# Designing an antibody against a Desulfococcus sulfur relay protein

The target is a sulfur relay protein of the TusE/DsrC/DsvC family from Desulfococcus.

Target sequence: MATIEFKGKEFDVDEDGFITDYKQWNQEWVEYVKEQEGIDELTDEHHLVVKVLQEYYEKNGIAPMVRVLSKLTKMKLKHIYELFPSGPGKGACKMAGLPKPTGCV

Starting antibody Fv, numbered sequentially along each chain: VH: QVQLVQSEAEVKKPGSSVKVSCKASGGSFSRGVISWVRQAPGQGLEWMGGIVIRIDKANYAQKFQGRVTITADKSTSTAYMELSSLRSEDTAVYYCARQSESYDYYQARALEYWGQGTLVTVSS VL: DIQMTQSPSSLSASVGDRVTITCRASQSIDDFLNWYQQKPGKAPKLLIYAASKLQSGVPSRFSGSGSGTDFTLTISSLQPEDFATYYCQQSTELPWTFGQGTKVEIK

Predicted starting complex, target first:
């Protein structure tokens, strides 16, 4: 368990760098993960993926499987991997402030 | 192993409210998803709502929207369900149930752990 | 809301019988189907998740099959402790919904 500081904001993270206190999730967290992922600019498609992940988690308490995410976003699986170089788990779920996904990605 | 212990049975008058507690032990309370399921005498199971504790987000079945409030207190590892404007048809056993802590995507959406149930009787 | 319809509502069987209970969803729920056993005065107990996967500690005489809309719970050789009410439940979308239940009684 550690604390990350980015642009004047603090974030508590687990050993894999996932935020542990969701109340800390904000735009600076999104920017932090963008930089860690090497994403040049966040597009409307990036924001849609993050929003869909958050809405799904709010209802289900778990991240969707990748094929479910593909269906909900209406994006091909390959395109989701192009948007998030570390994949939907380590990239998109981390950016969305979800806990480290297990079994899916 | 997760254990859920609920508050004792209650007798209530029509128009009043009831708040049932569900104390959890074992597992990670803050990562839990706890549902409330009721069962009227001789009837089936009915999901009322649940809470994703990590993000403090409650979801309700439309039938109960406006009458039920589901909360969790991380400091005491206790979830609560409050049902207001009680009627005689609200007489039921109220269960809290927690989703599995499994990393299996399907198992994680199943209600693995159940409290013993709390009978709420609404009578004049 | 996804309606779950169980059949039959009750049945009588003898120890050793093969028992089959069906559950139909009003729309596809893929494999998001759970089965629970409930004895009088007790909380439900999870038997099967993902339509066909046995929960830890559940005897192998219980099995589940199906996908999409039509699902079956089978008890291959009924035992005295299996007399109970069985519920299917979908976990694909909120609100979670249960079948009406199937009461299995001793003949």
């Amino acid at each position: 368990m550690a604390t990350i500081e980015f642009k004047g904001k603090e974030f508590d993270v687990d050993e894999d760098g996932f935020i542990t206190d969701y109340k800390q999730w904000n735009q600076e967290w999104v920017e932090y993960v963008k930089e860690q992922e090497g994403i040049d600019e966040l597009t409307d498609e990036h924001h849609l993926v993050v929003k869909v992940l958050q809405e799904y988690y709010e209802k289900n308490g778990i991240a969707p499987m990748v094929r479910v995410l593909s269906k909900l976003t209406k994006m091909k699986l390959k395109h989701i991997y192009e948007l998030f170089p570390s994949g939907p788990g380590k990239g998109a779920c981390k950016m969305a402030g979800l806990p480290k996904p297990t079994g899916c990605v | 192993q997760v254990q859920l212990v609920q508050s004792e049975a209650e007798v209530k008058k029509p128009g009043s409210s009831v708040k049932v507690s569900c104390k959890a032990s074992g597992g990670s309370f803050s990562r839990g998803v706890i549902s409330w399921v009721r069962q009227a005498p001789g009837q089936g199971l009915e999901w009322m709502g649940g809470i994703v504790i990590r993000i403090d987000k409650a979801n309700y079945a439309q039938k109960f929207q406006g009458r039920v409030t589901i909360t969790a207190d991380k400091s005491t590892s206790t979830a609560y369900m409050e049902l207001s404007s009680l009627r005689s048809e609200d007489t039921a056993v109220y269960y809290c149930a927690r989703q599995s802590e499994s990393y299996d995507y399907y198992q994680a959406r199943a209600l693995e752990y159940w409290g013993q149930g709390t009978l709420v009787t609404v009578s004049s | 809301d996804i309606q779950m319809t169980q059949s039959p509502s009750s049945l009588s069987a003898s120890v050793g019988d093969r028992v089959t209970i069906t559950c139909r969803a009003s729309q596809s729920i893929d494999d998001f189907l759970n089965w629970y056993q409930q004895k009088p005065g007790k909380a439900p107990k999870l038997l099967i998740y993902a339509a066909s996967k046995l929960q830890s500690g559940v005897p192998s005489r219980f099995s589940g099959s199906g996908s999409g809309t039509d699902f079956t719970l089978t008890i291959s050789s009924l035992q005295p402790e299996d007399f109970a009410t069985y519920y299917c439940q979908q976990s694909t979308e909120l609100p979670w919904t249960f079948g009406q239940g199937t009461k299995v009684e001793i003949k």

Every structure and binding outcome here is a computational prediction, not a measurement.

## The heavy-chain loops and the target's central surface

What does heavy-chain Gln99Arg, in CDR-H3, do to the starting design? Predicted binding is improved, and this variant becomes the template for the next round. The glutamine hydrogen-bonds to the backbone of target Asn60. The longer arginine instead bonds to the backbone of target Gly61 and rests against that residue, while heavy-chain Val33 loses its contact there. Glycine leaves its backbone exposed, which may suit a long hydrogen-bond donor.

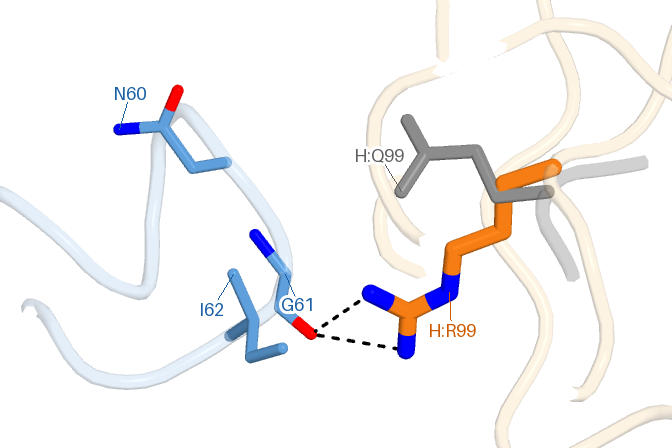
Heavy-chain Gln99Arg beside target Asn60, Gly61 and Ile62, with the old side chain gray, the new one orange and target residues blue. Here and below, any dashes link polar atoms that lie close in one sampled model; the discussion ignores those that don't recur across predictions.

How does the template respond to heavy-chain Val52Tyr, Arg99Tyr and Arg109Lys together? Predicted binding is greatly reduced. In the template, Val52 of CDR-H2 sits against target Tyr57 and Gly61, and Arg109 of CDR-H3 hydrogen-bonds to target Tyr56 and Asn60. The variant cannot be placed reliably. Bulky rings may crowd Gly61, and lysine offers fewer hydrogen bonds than arginine, but these effects cannot be separated.

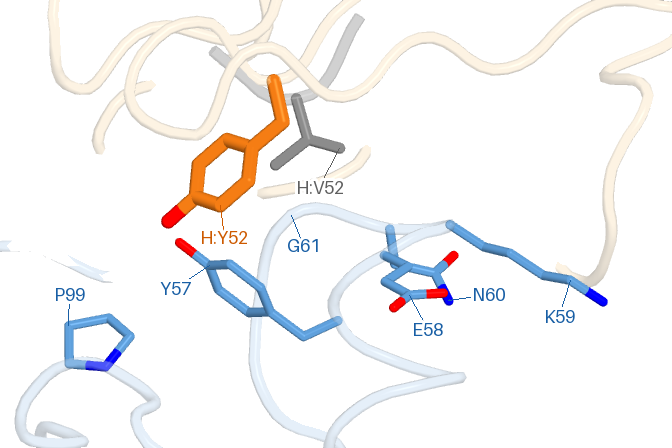
Heavy-chain Val52Tyr, laid onto the template's pose, near target Tyr57 and Gly61.

What about heavy-chain Tyr105Arg alone? This CDR-H3 replacement reduces predicted binding. The tyrosine lies on target Ile62, Pro64 and Met65, whereas arginine keeps the isoleucine and methionine but loses the proline. Heavy-chain Arg31 gains contact with target Pro99, and heavy-chain Tyr106 bonds to target Arg67, without making up the difference. A ring probably covers this nonpolar patch better than a flexible, charged chain.

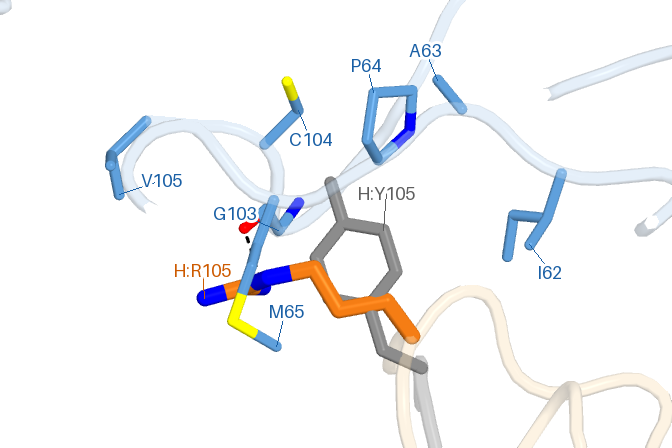
Heavy-chain Tyr105Arg near target Ile62, Pro64 and Met65.

Suppose heavy-chain Val52Ile and Tyr103Ile are combined with light-chain Leu94Ile: what follows? Predicted binding is reduced. Ile52 adds target Glu58 to the valine's contacts, and Ile94, in CDR-L3, still meets target Lys59. However, Ile103 in CDR-H3 only grazes target Thr102 and Gly103, where tyrosine rested on Thr102, and heavy-chain Arg54 loses target Leu98. Those losses may outweigh the gain.

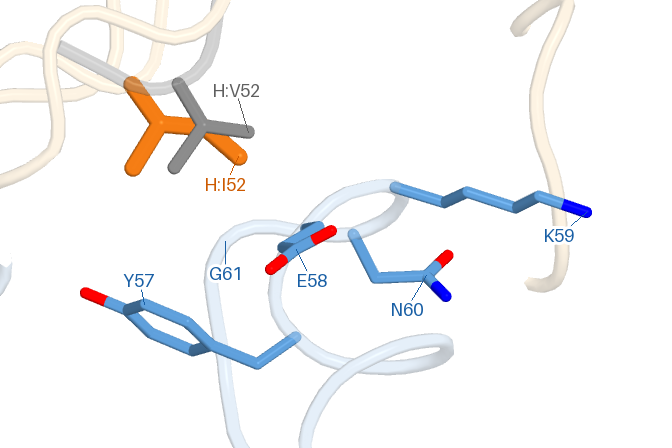
Heavy-chain Val52Ile near target Tyr57, Glu58 and Gly61.

## CDR-H2 and its partner loops

What comes of heavy-chain Arg54Lys and Tyr105Trp with light-chain Leu94Asp? The result is a large reduction in predicted binding. Arg54 hydrogen-bonds to the backbone of target Ile19 and Gly97 and lies against Leu98 and Pro99, while lysine holds no lasting contact. Trp105 trades target Ile62 for Cys104, and Asp94 hardly reaches target Lys59 despite their opposite charges. Heavy-chain Asn59 picks up that lysine, but Val52 loses target Tyr57 and Arg99 loses its backbone bond. The damage is too widespread to assign to one replacement.

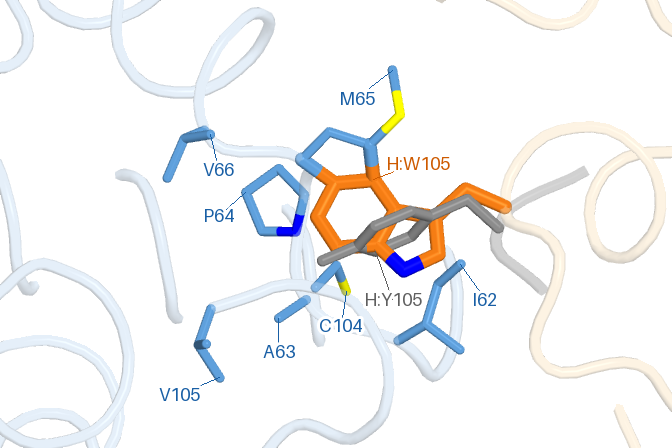
Heavy-chain Tyr105Trp near target Ile62, Pro64, Met65 and Cys104.

How do heavy-chain Arg54Leu, Lys57Arg and Asn59Gly fare, all within CDR-H2? Predicted binding is sharply reduced, and no dependable pose emerges. In the template, Lys57 leans on target Glu58 and Asn59 bonds to that residue's backbone. Neither leucine nor glycine has a side chain that can hydrogen-bond, so the loop may lose its anchors at positions 54 and 59 together.

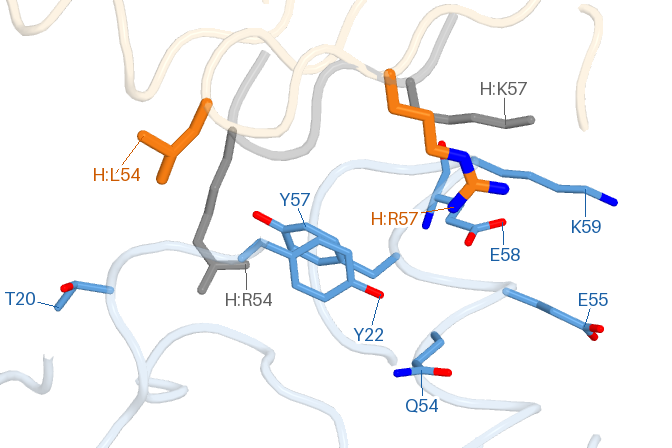
Heavy-chain Arg54Leu and Lys57Arg, laid onto the template's pose, near target Thr20, Tyr22, Tyr57 and Glu58.

## CDR-H3 and the light chain

What happens with heavy-chain Tyr103Arg and Tyr105Trp plus light-chain Asp30Tyr? Predicted binding is much reduced. Asp30, in CDR-L1, has no stable target contact in the template, whereas the tyrosines cover target Thr102 and the patch around Met65. Changing both may unsettle CDR-H3, but the variant's placement is too uncertain to tell.

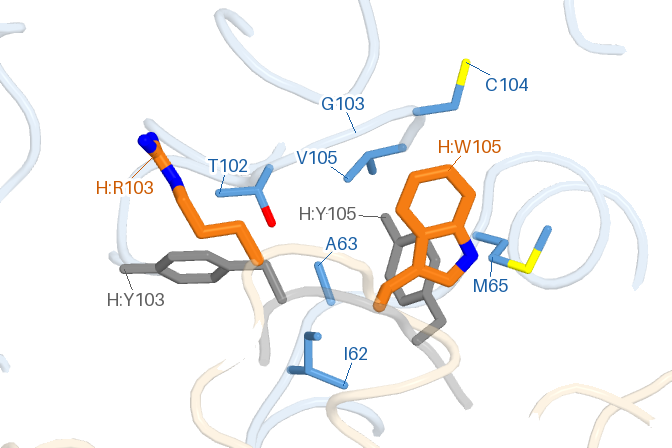
Heavy-chain Tyr105Trp and Tyr103Arg near target Ile62, Met65, Thr102 and Gly103.

And if heavy-chain Tyr103Met and Tyr106Ser accompany light-chain Leu94Met? Predicted binding is strongly reduced. Met103 keeps target Thr102, Met94 keeps target Lys59, and neither tyrosine nor serine at 106 steadily touches the target. The contacts do not explain this result.

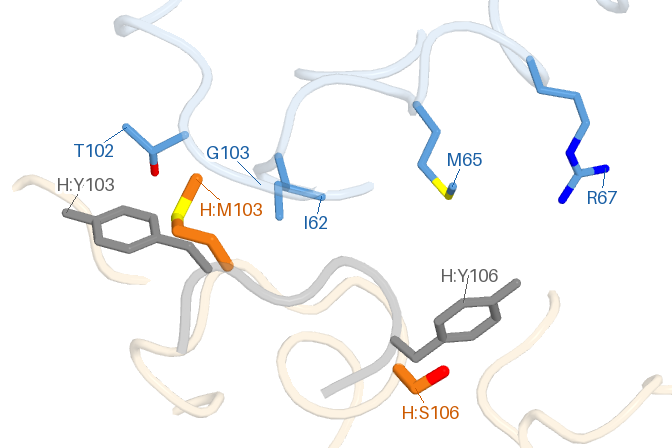
Heavy-chain Tyr103Met and Tyr106Ser near target Met65, Arg67 and Thr102.

How much does light-chain Leu94Thr matter on its own? It greatly reduces predicted binding. Leucine lies against target Lys59, which the shorter, more polar threonine only brushes. Lysine carries its charge on a hydrocarbon stem, and leucine plausibly fits against that stem. Contact alone may not suffice, since the isoleucine and methionine variants keep it and still fall behind, though both carry other replacements.

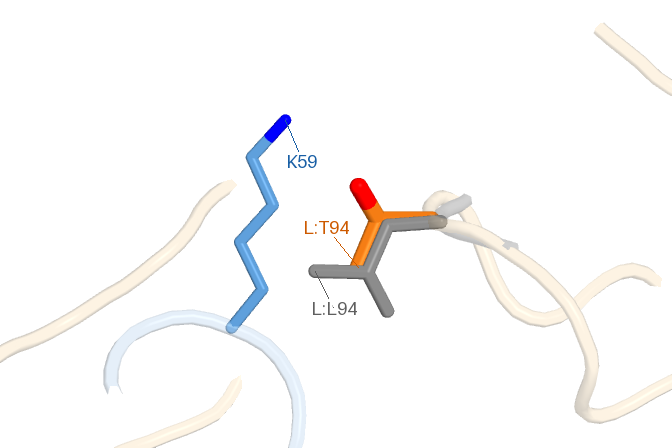
Light-chain Leu94Thr beside target Lys59.

What if heavy-chain Arg54Thr joins Tyr105Arg? Predicted binding is heavily reduced, with no trustworthy pose. Arg105 is already unfavorable alone, and threonine is probably too short to reproduce Arg54's bonds to target Ile19 and Gly97. The larger drop suggests an added cost at position 54.

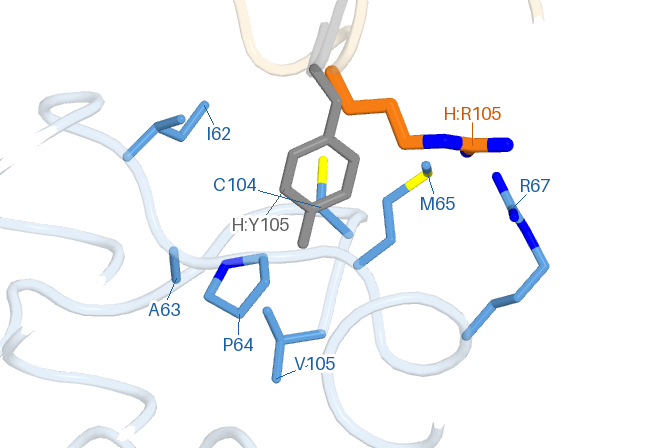
Heavy-chain Tyr105Arg, laid onto the template's pose, near target Ile62, Pro64 and Met65.

What is the effect of heavy-chain Tyr106Phe? Predicted binding is essentially unchanged, and the template stays. Neither ring contacts the target consistently. The tyrosine's bond to target Arg67 appears in the starting design but not in this template, so its hydroxyl seems dispensable here.

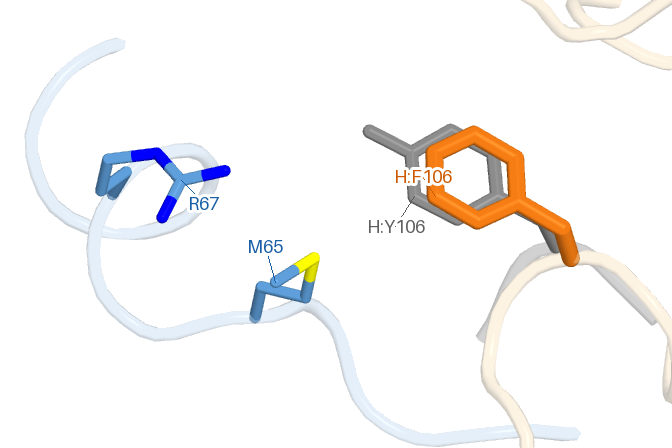
Heavy-chain Tyr106Phe near target Met65 and Arg67.

Where do heavy-chain Arg99Lys and Tyr106Leu with light-chain Leu94Gly lead? They reduce predicted binding substantially. Lys99 bonds to the backbone of target Asn60 instead of Gly61. Leu106 reaches target Met65, heavy-chain Val33 regains Gly61, and light-chain Trp96 meets Asn60. Against that, heavy-chain Arg109 loses its bond to Asn60, and Gly94 has no side chain to offer target Lys59. That last loss echoes the threonine result and probably contributes.

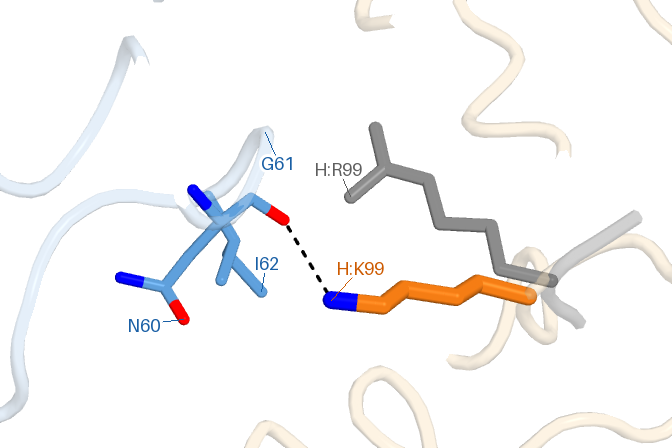
Heavy-chain Arg99Lys beside target Asn60, Gly61 and Ile62.

What do heavy-chain Arg99Gln and Tyr103Glu do alongside light-chain Ser91Asn? Predicted binding is improved, and all three enter the template. Gln99 restores the original bond to the backbone of target Asn60, and Glu103 keeps target Thr102. Asn91, in CDR-L3, lightly touches Asn60, where serine made no steady contact. In the heavy chain, Val33 regains target Gly61, Tyr106 bonds to Arg67, and Arg109 settles against Ile62. Since returning to glutamine alone would recreate the starting design, the gain presumably involves Glu103, Asn91 or both.

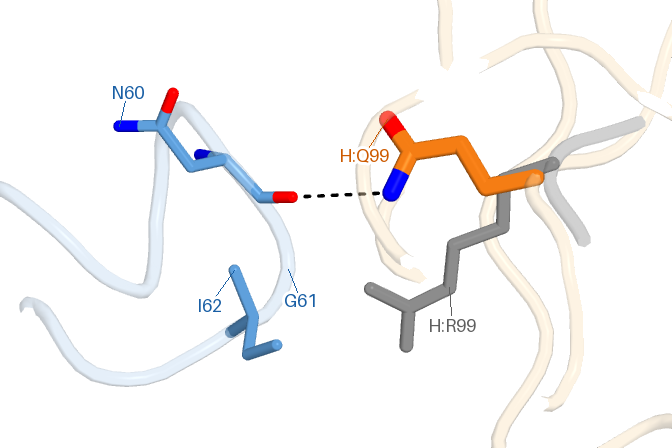
Heavy-chain Arg99Gln beside target Asn60, Gly61 and Ile62.

How does this template take light-chain Phe32Leu and Leu94Ser? Predicted binding is markedly reduced. Phe32, in CDR-L1, only skims target Val68, and leucine loses even that. Ser94 lets go of target Lys59, and heavy-chain Gln99 loses its backbone bond to Asn60. A short residue at 94 is again the likely culprit, although it is not isolated here.

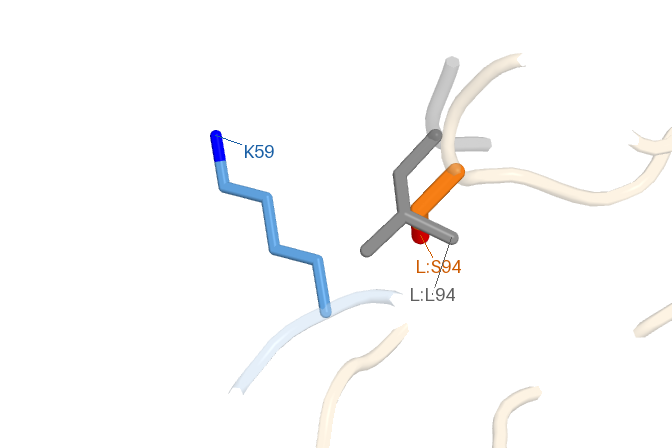
Light-chain Leu94Ser beside target Lys59.

## CDR-H2 and the target's tyrosines

What results from heavy-chain Arg54Phe with Ile55Val? Predicted binding is improved, and both are carried forward. Phe54 gives up arginine's backbone bonds and lies against target Thr20, Tyr22, Tyr57 and Pro99. Val55 keeps isoleucine's contacts with target Tyr22, Tyr57 and Glu58. Heavy-chain Arg31 gains target Pro99, while Tyr106 loses its bond to Arg67. A broad ring may suit these aromatic and proline surfaces in a way that lysine, leucine and threonine do not, and valine may make room for it. Neither replacement is tested alone.

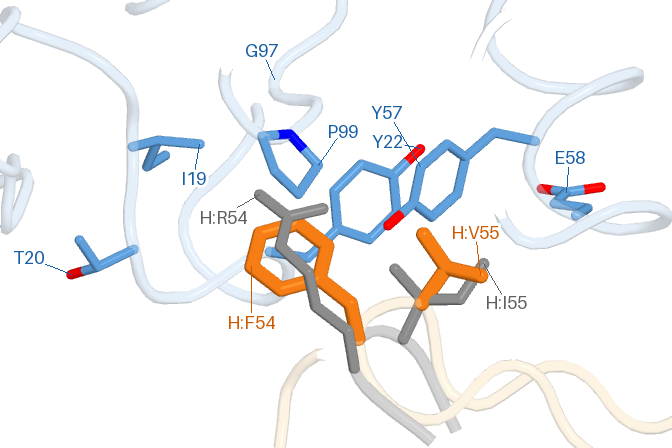
Heavy-chain Arg54Phe and Ile55Val near target Thr20, Tyr22, Tyr57 and Pro99.

## What this target wants

The best design carries heavy-chain Arg54Phe, Ile55Val and Tyr103Glu and light-chain Ser91Asn, with heavy-chain position 99 back at glutamine. Its predicted binding is greatly improved over the start, and its interface is modelled with confidence.

Final sequence: VH: QVQLVQSEAEVKKPGSSVKVSCKASGGSFSRGVISWVRQAPGQGLEWMGGIVIFVDKANYAQKFQGRVTITADKSTSTAYMELSSLRSEDTAVYYCARQSESEDYYQARALEYWGQGTLVTVSS VL: DIQMTQSPSSLSASVGDRVTITCRASQSIDDFLNWYQQKPGKAPKLLIYAASKLQSGVPSRFSGSGSGTDFTLTISSLQPEDFATYYCQQNTELPWTFGQGTKVEIK

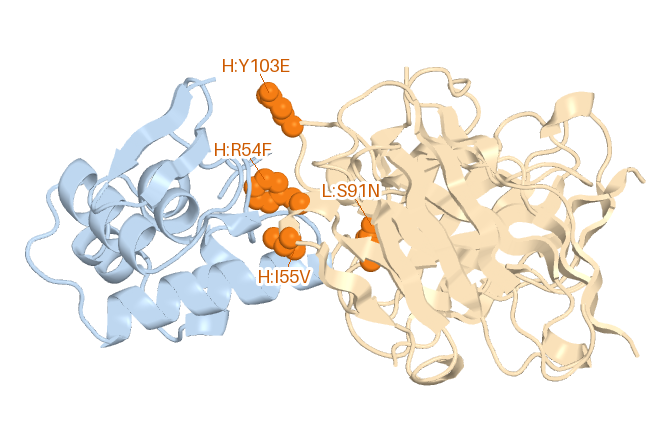
The final complex, with the target pale blue, the binder pale orange and side chains that differ from the start as orange spheres.

In CDR-H2, the predictions favor aromatic Phe54 and compact Val52 and Val55 around target Tyr22 and Tyr57. They retain heavy-chain Lys57 against target Glu58 and Asn59 as a donor to its backbone.

In CDR-H3, they favor Tyr105 over arginine on target Ile62, Pro64 and Met65, and retain Arg109 bonding to target Tyr56 and Asn60. Tyr105 also bonds to Tyr56 in the final model. Position 103 need not be aromatic, and Glu103 bonds backbone to backbone with target Gly103. Position 106 tolerates phenylalanine, and the preference at 99 may depend on the surrounding replacements.

In the light chain, the predictions favor leucine at 94 against target Lys59 and argue against short or polar residues there. They also discourage lysine, leucine or threonine at heavy-chain 54 and tryptophan at heavy-chain 105, though those appear only in combination with other replacements.